Engineer: What surface does this antibody Fv cover on its target, an SCP2 domain-containing protein from Deinococcus?

The target sequence is MQRVTPPLRFSAAQLQDVLGRVYAEVGDEPQAAVLGTRRLTLAFAFSEPELHLTVDGRSGQAVVRVGADAPAPDLTFYLAGENIDRFWRGDLNPLTALAAGQLRIEGPLLTALALAPALPALQARYRDLTAVWRAPPR

The starting design is VH: QVQLQQSGAELVKPGASVKISCKASGVTFTSSVMNWVKQRPGKGLEWIGQIFIGFDLINYNGKFKGKATLTADKSSSTAYMQLSSLSSEDSAVYFCARVDLGSVRPAMDYWGQGTSVTVSS VL: DIQMTQTTSSLSASLGDRVTISCRASQDVNNYLNWYQQKPDGTVKLLIYYASSLYSGVPSRFSGSGSGTDYSLTISNLEQEDIATYFCQQYYSNVLTFGGGTKLEIK

Computed backbone of the complex, before any changes:
Amino acid sequence: MQRVTPPLRFSAAQLQDVLGRVYAEVGDEPQAAVLGTRRLTLAFAFSEPELHLTVDGRSGQAVVRVGADAPAPDLTFYLAGENIDRFWRGDLNPLTALAAGQLRIEGPLLTALALAPALPALQARYRDLTAVWRAPPR
Amino acid sequence: QVQLQQSGAELVKPGASVKISCKASGVTFTSSVMNWVKQRPGKGLEWIGQIFIGFDLINYNGKFKGKATLTADKSSSTAYMQLSSLSSEDSAVYFCARVDLGSVRPAMDYWGQGTSVTVSS
Amino acid sequence: DIQMTQTTSSLSASLGDRVTISCRASQDVNNYLNWYQQKPDGTVKLLIYYASSLYSGVPSRFSGSGSGTDYSLTISNLEQEDIATYFCQQYYSNVLTFGGGTKLEIK
């Protein structure tokens, strides 16, 4: 029996790099392009590691930046520790996670759920980019 | 053509329940959020709650928890609101109003014609 | 809950006038604000979404503006069909709230 793969733990630099690549590499997918086409801004306020990222669609394309944005983002997602990897690899159901306090969202629920169709493509890219980190050592 | 067709007016006694329907046509029902709004005579609009039809998720205004129950039937593209333990304060026109979850800037883009509920002793 | 206040409950204007209807939120709603029109027969329609975006099919004489706590709906070149009550509505919080409405009448 294969053991359940443990969640990855990141440094702030690793997390910034992975998520920057996710948004850069899926930006042309129709479902993922919505941030740019609608000029939406998302923030991710991570704990463990401590990191604040903004995914800024105001230019017409989603661009990942470190730090808080001005004006305030449309949505802020709060995730901590192992739940960061669980969420992005697709192992954390967003609705269950909200109810359990594993995910917190600031901003309108309607907007958050309207972005749900974009999530699978982003998660697939994340899984591809992180696959090498899960591979057994040589 | 988009239409939200609500069930007809209700005259009911205090303590009873009523179930209002809202049949959607011309929209993708499963990508819709159906909102319910109360308007007392000569008064403004009061949001009751919403049902996220594709997610089976319901978000109530706390003032209406226990008063209103929202459901939907995907096969008939119909949303329902049941009002229980009716009193004179429940006499109002009730609207259903749709949000298209395919829009990332959500708004109630289509409204039903309204259903009048009169609670009389 | 976020309280939405439309201090003007009734407004009279002449055909062709420019009319501005105000809406104030009890806290910053970050442009998560819509405007609706209710005709005298009770029919409700969306006019403006996200503070300033004109909904498809709405005449260009309608416009929305504002930010933070203060928002406005402007009707330029007022027409007879604009007799209605106008409501703002916020969706910043998970409890959606409406303003009290501004009834527009033509002199």

Analyst: It covers a largely hydrophobic helical patch, including Leu95, Leu109, Leu110, Leu113 and Ala114, along with nearby loops and the charged Arg38 and Asp74. All structures and binding outcomes here are computed rather than measured. Numbering is sequential along each chain, not by an antibody scheme. Binder residues are marked VH or VL, and unmarked ones are the target's. Each variant is built on and compared with the reference, the best design so far.

Engineer: After VL Tyr32Arg, does the binder attach better than before?

Analyst: No, it is predicted to attach less well. In CDR-L1, the tyrosine hydrogen-bonds to Asp74 and lies against it and Pro108. Arginine might seem a natural partner for aspartate, but this variant has no reliable modelled structure, so its contacts are unknown. The starting design remains the reference.

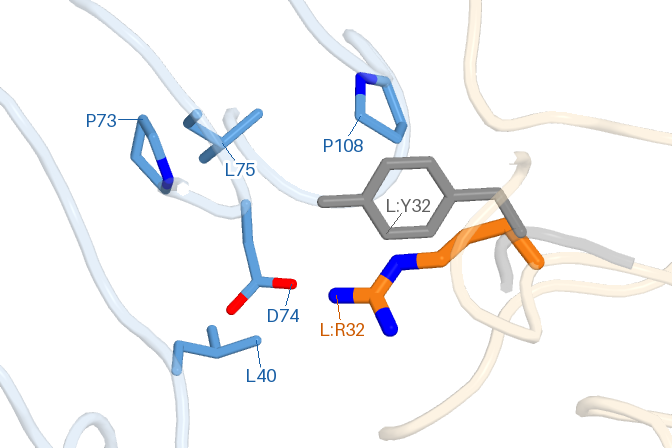
VL Tyr32Arg, with the old side chain gray, the new one orange, and target residues including Asp74 and Pro108 blue. Each close-up shows one of several predicted models, with close polar atoms joined by dashes; only those that persist from model to model count as bonds in the text.

Engineer: Is binding stronger or weaker with VH Val104Leu?

Analyst: Stronger, by prediction. This CDR-H3 residue keeps its contacts with Arg38, Leu40 and Ala114 and its backbone hydrogen bond to Thr111, while trading Val34 for Leu115. Elsewhere, VL Asn30 and VL Tyr92 gain hydrogen bonds to the target backbone and some VH packing is lost, so the benefit may come from the whole Fv settling differently. This becomes the reference.

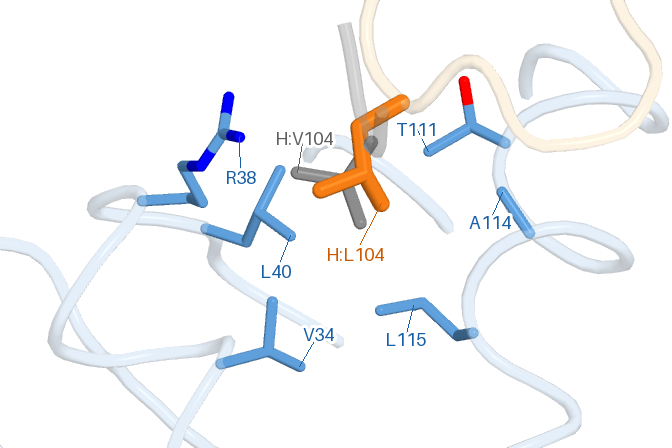
VH Val104Leu among target Val34, Arg38, Leu40, Ala114 and Leu115.

Engineer: Does the VH Ser103Asp variant gain or lose affinity?

Analyst: It loses predicted affinity. The CDR-H3 serine only grazes Leu110, Thr111 and Ala114, and the aspartate just brushes Ala114. Although VH Val33 regains contact with Leu110, an unpaired charge beside a nonpolar surface is probably costly. The reference stands.

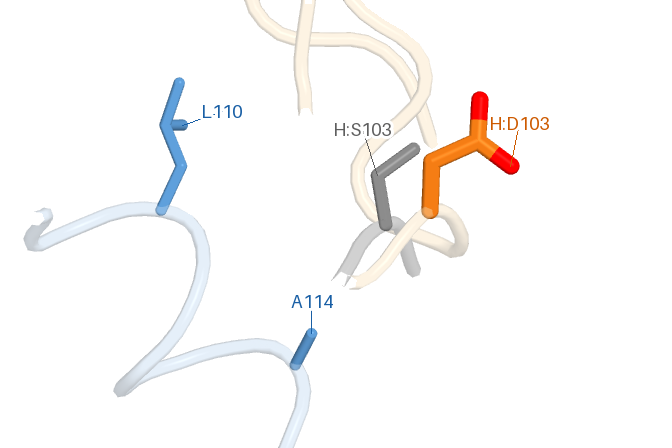
VH Ser103Asp near target Leu110 and Ala114.

Engineer: Does VL Asn30Tyr make the binder attach better?

Analyst: No, it is expected to attach far less well. The CDR-L1 asparagine hydrogen-bonds to the backbone of Ala72 and Pro73. A bulky ring may not fit where that small amide does, though the variant cannot be placed dependably enough to tell. Asparagine stays.

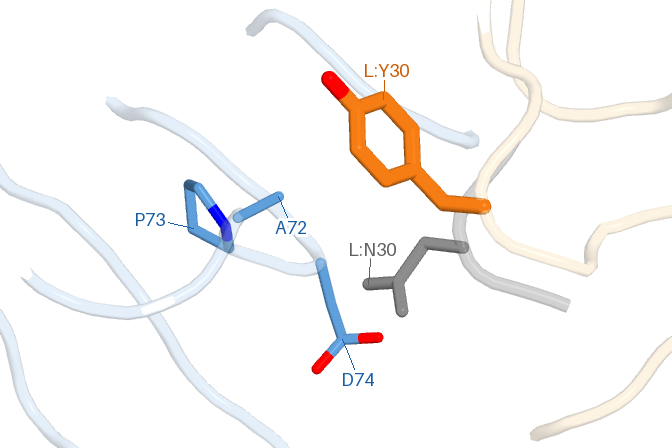
VL Asn30Tyr beside target Ala72, Pro73 and Asp74.

Engineer: Which word fits VH Ser103Asp + VH Leu104Val, stronger or weaker?

Analyst: Stronger, in the predictions. The aspartate now forms a salt bridge with Arg38, and the restored valine reaches Val34 while keeping the leucine's contacts. The result differs from the start only by VH Asp103, so that residue appears helpful beside valine and harmful beside leucine. Perhaps the smaller neighbour lets the charges meet. This is the new reference.

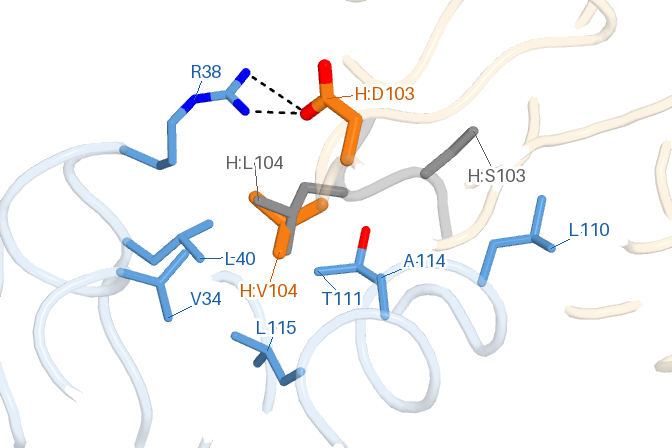
VH Ser103Asp + VH Leu104Val with target Val34, Arg38, Leu40 and Ala114.

Engineer: Tell me whether VH Pro106Val + VL Tyr91Trp gains or loses affinity.

Analyst: It loses computed affinity. The new CDR-H3 valine still touches Leu110, and the CDR-L3 tryptophan still meets Pro108 and Leu110. However, VH Asp103 loses its salt bridge, and VH Val104 lets go of Val34 and Leu40. Removing a rigid proline or enlarging a ring could each shift CDR-H3, and the effects cannot be separated. Neither substitution is kept.

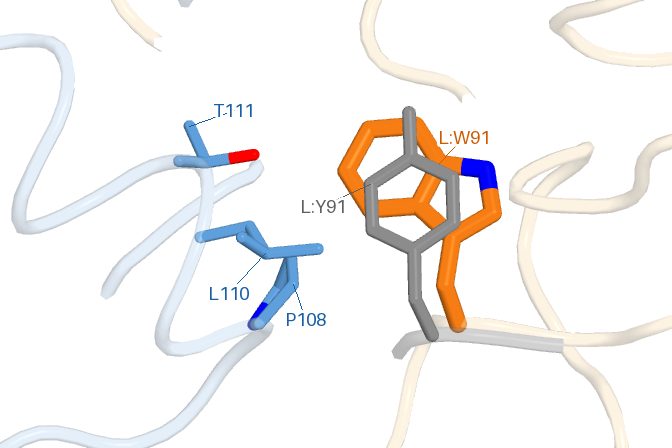
VL Tyr91Trp with target Pro108, Leu110 and Thr111.

Engineer: With VH Phe55Tyr, does the binder attach better?

Analyst: Yes, it is predicted to attach better. The CDR-H2 ring stays against Leu95 and Leu113, gives up Ala116, and adds a hydrogen bond to the Leu113 backbone. The hydroxyl plausibly supplies a polar anchor in this setting while the ring still covers the leucines. Tyrosine is carried forward.

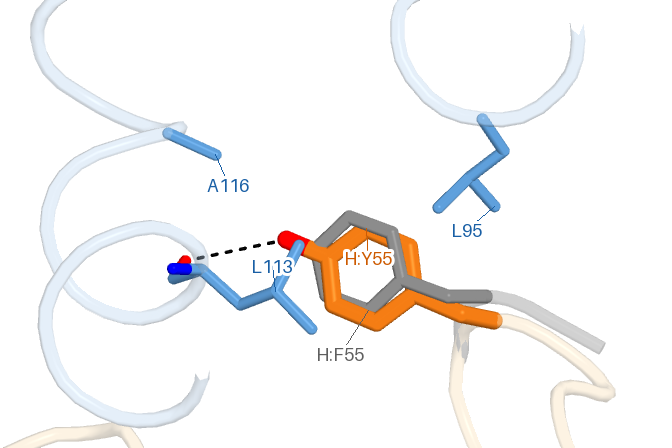
VH Phe55Tyr with target Leu95, Leu113 and Ala116.

Engineer: Is VH Leu101Ile + VL Tyr32Val a stronger or weaker binder?

Analyst: Much weaker, as modelled. In the reference, VH Leu101 in CDR-H3 rests on Leu110 and Ala114, while VL Tyr32 engages Asp74 and Pro108. No trustworthy structure emerges for the variant. Valine cannot reproduce the tyrosine's side-chain hydrogen bond, but isoleucine's different branching may also matter. Both are discarded.

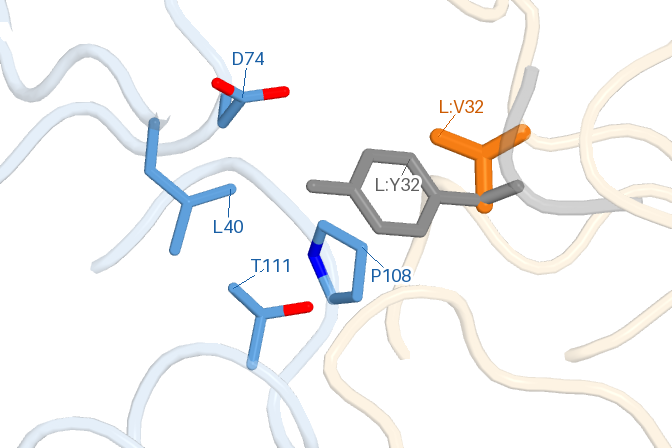
VL Tyr32Val with target Leu40, Asp74, Pro108 and Thr111.

Engineer: Does VH Tyr55Ile + VH Arg105Glu gain or lose affinity?

Analyst: It loses a great deal of predicted affinity. Isoleucine keeps the packing on Leu95 and Leu113 but lacks the hydrogen bond. In CDR-H3, the arginine pairs with Asp74, lies against Leu40 and hydrogen-bonds to the backbone of Arg38 and Arg39. Glutamate replaces all that with a salt bridge to Arg38, which VH Asp103 loses. That looks a poor exchange, although either substitution could contribute. The reference is unchanged.

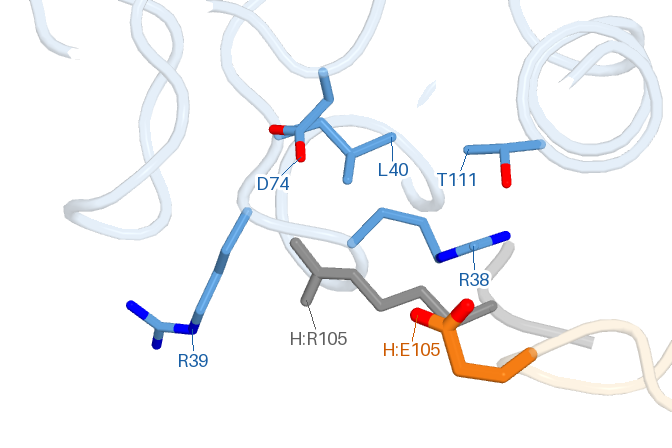
VH Arg105Glu with target Arg38, Arg39, Leu40 and Asp74.

Engineer: Does the binder attach better after VH Leu57Phe?

Analyst: Yes, better attachment is predicted. The CDR-H2 leucine only skims Leu95 and Leu113, whereas phenylalanine sits against Leu95. The larger side chain probably closes a hydrophobic gap, even though VH Tyr55 loses its packing on Leu113. This variant becomes the reference.

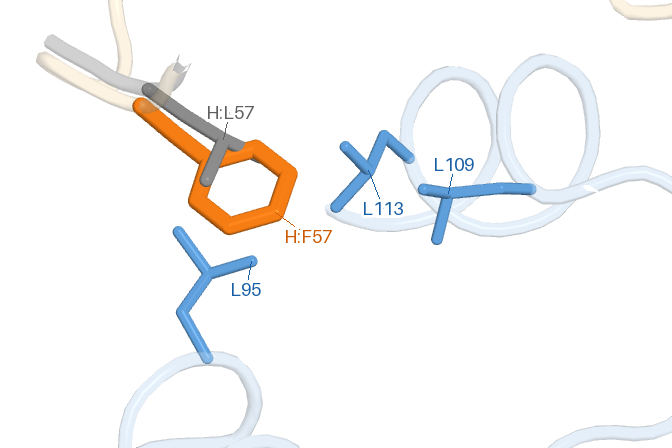
VH Leu57Phe with target Leu95, Leu109 and Leu113.

Engineer: Stronger or weaker for VH Phe57Leu + VH Arg105Phe?

Analyst: Far weaker, by computation. The leucine again makes only glancing contact. The new phenylalanine lies against Arg38 and Leu40 but cannot supply the arginine's salt bridge or hydrogen bonds. Undoing the previous gain presumably explains part of the drop, and its size suggests those polar contacts matter too. Neither substitution is retained.

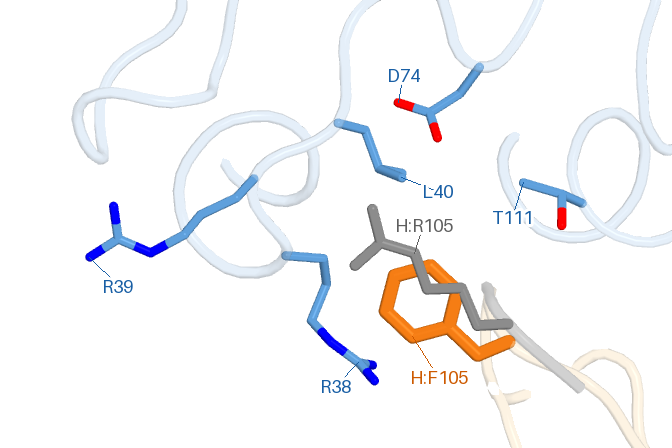
VH Arg105Phe with target Arg38, Arg39, Leu40 and Asp74.

Engineer: Is affinity gained or lost with VH Tyr55Leu + VL Tyr91Gln?

Analyst: It is predicted to be lost. The leucine touches Leu113 but gives up Leu95, Ala116 and the backbone hydrogen bond. The glutamine hardly reaches Pro108 and Leu110, which the tyrosine covers. The VH Asp103 salt bridge also disappears. Losing either ring could be responsible, and the reference keeps both.

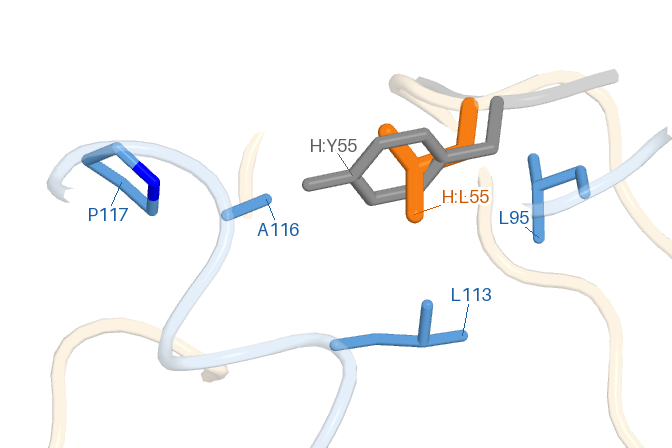
VH Tyr55Leu with target Leu95, Leu113, Ala116 and Pro117.

Engineer: Does VL Tyr32His attach better than the reference?

Analyst: No, it is expected to attach less well. Histidine keeps the hydrogen bond to Asp74 and the packing on Asp74 and Pro108, so its own contacts do not explain the result. VL Tyr91 loses touch with Leu110, as does VH Val99, which may reflect a subtly altered fit. Tyrosine stays.

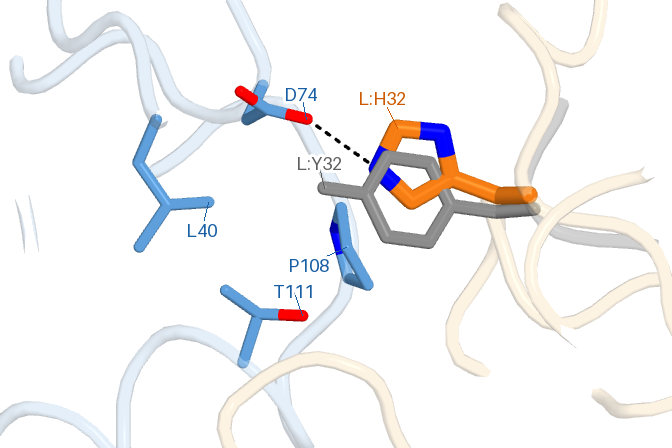
VL Tyr32His with target Leu40, Asp74, Pro108 and Thr111.

Engineer: Pick the word for binding with VH Tyr55Phe: stronger or weaker?

Analyst: Neither; it is predicted to be about equal. Phenylalanine loses the hydrogen bond to Leu113 but packs against that residue, and keeps Leu95 and Ala116. The hydroxyl's earlier advantage thus seems to depend on context, fading once VH Phe57 is present. The reference retains tyrosine.

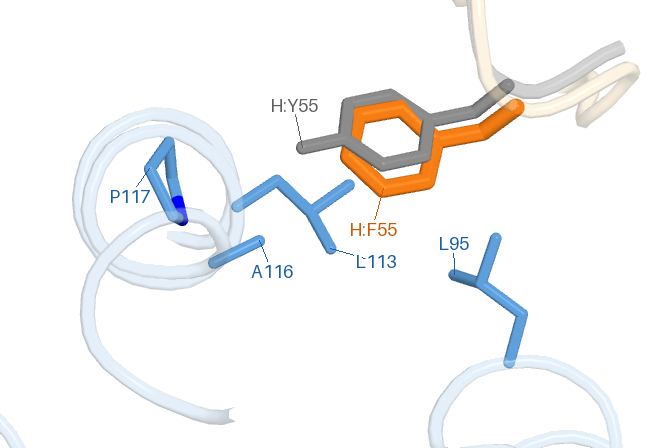
VH Tyr55Phe with target Leu95, Leu113, Ala116 and Pro117.

Engineer: Does VH Asp103Glu + VL Tyr92Arg gain or lose affinity?

Analyst: It loses modelled affinity. Glutamate preserves the salt bridge with Arg38, but the CDR-L3 arginine only brushes Glu106, Gly107 and Pro108, where tyrosine rests on the latter two. VH Arg105 also loses its contacts with Arg39 and Leu40. The missing ring or the longer acid could be the cause, and neither substitution is adopted.

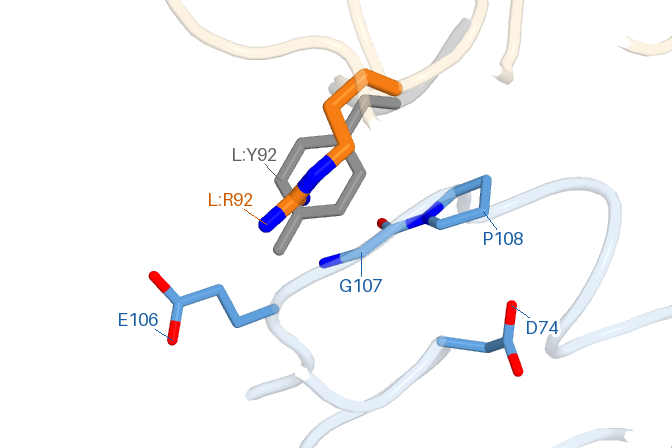
VL Tyr92Arg with target Asp74, Glu106, Gly107 and Pro108.

Engineer: Which design is best overall?

Analyst: The one carrying VH Phe55Tyr + VH Leu57Phe + VH Ser103Asp, with VL unchanged. Its predicted binding is far better than the starting design's, and its interface is modelled with confidence.

Its sequence is VH: QVQLQQSGAELVKPGASVKISCKASGVTFTSSVMNWVKQRPGKGLEWIGQIFIGYDFINYNGKFKGKATLTADKSSSTAYMQLSSLSSEDSAVYFCARVDLGDVRPAMDYWGQGTSVTVSS VL: DIQMTQTTSSLSASLGDRVTISCRASQDVNNYLNWYQQKPDGTVKLLIYYASSLYSGVPSRFSGSGSGTDYSLTISNLEQEDIATYFCQQYYSNVLTFGGGTKLEIK

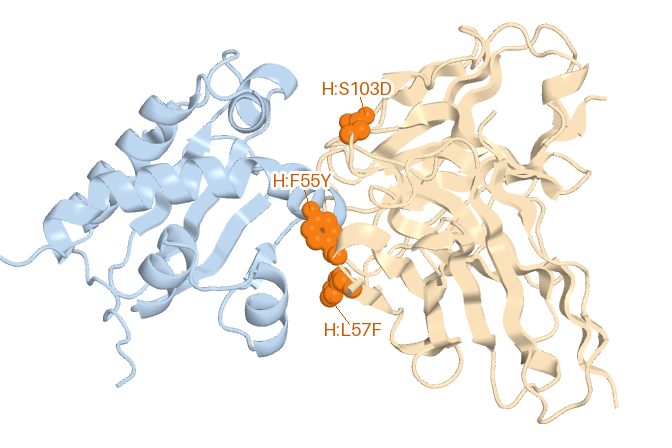
The whole final complex, with the target pale blue, the binder pale orange, and side chains that differ from the start as orange spheres.

Engineer: What does this target want from a binder?

Analyst: Over the hydrophobic patch around Leu95 and Leu113, the predictions favor aromatic rings: VH Phe57, and tyrosine or phenylalanine at VH position 55, alongside the unvaried VH Phe52. At the charged edge they favor VH Arg105, reaching Asp74 and the target backbone, and VH Asp103 paired with Arg38, with compact VH Val104 beside it. Along the loops they favor VL Asn30 for backbone hydrogen bonds and VL Tyr32 against Asp74 and Pro108. VL Tyr91 and VL Tyr92 also cover Pro108, though the outcomes supporting them, like those for VH Arg105, come only from paired substitutions.

The predictions argue against putting VH Asp103 next to VH Leu104, placing a bulky ring at VL position 30, removing the positive charge of VH Arg105, or replacing VL Tyr32, even with a histidine that makes the same direct contacts.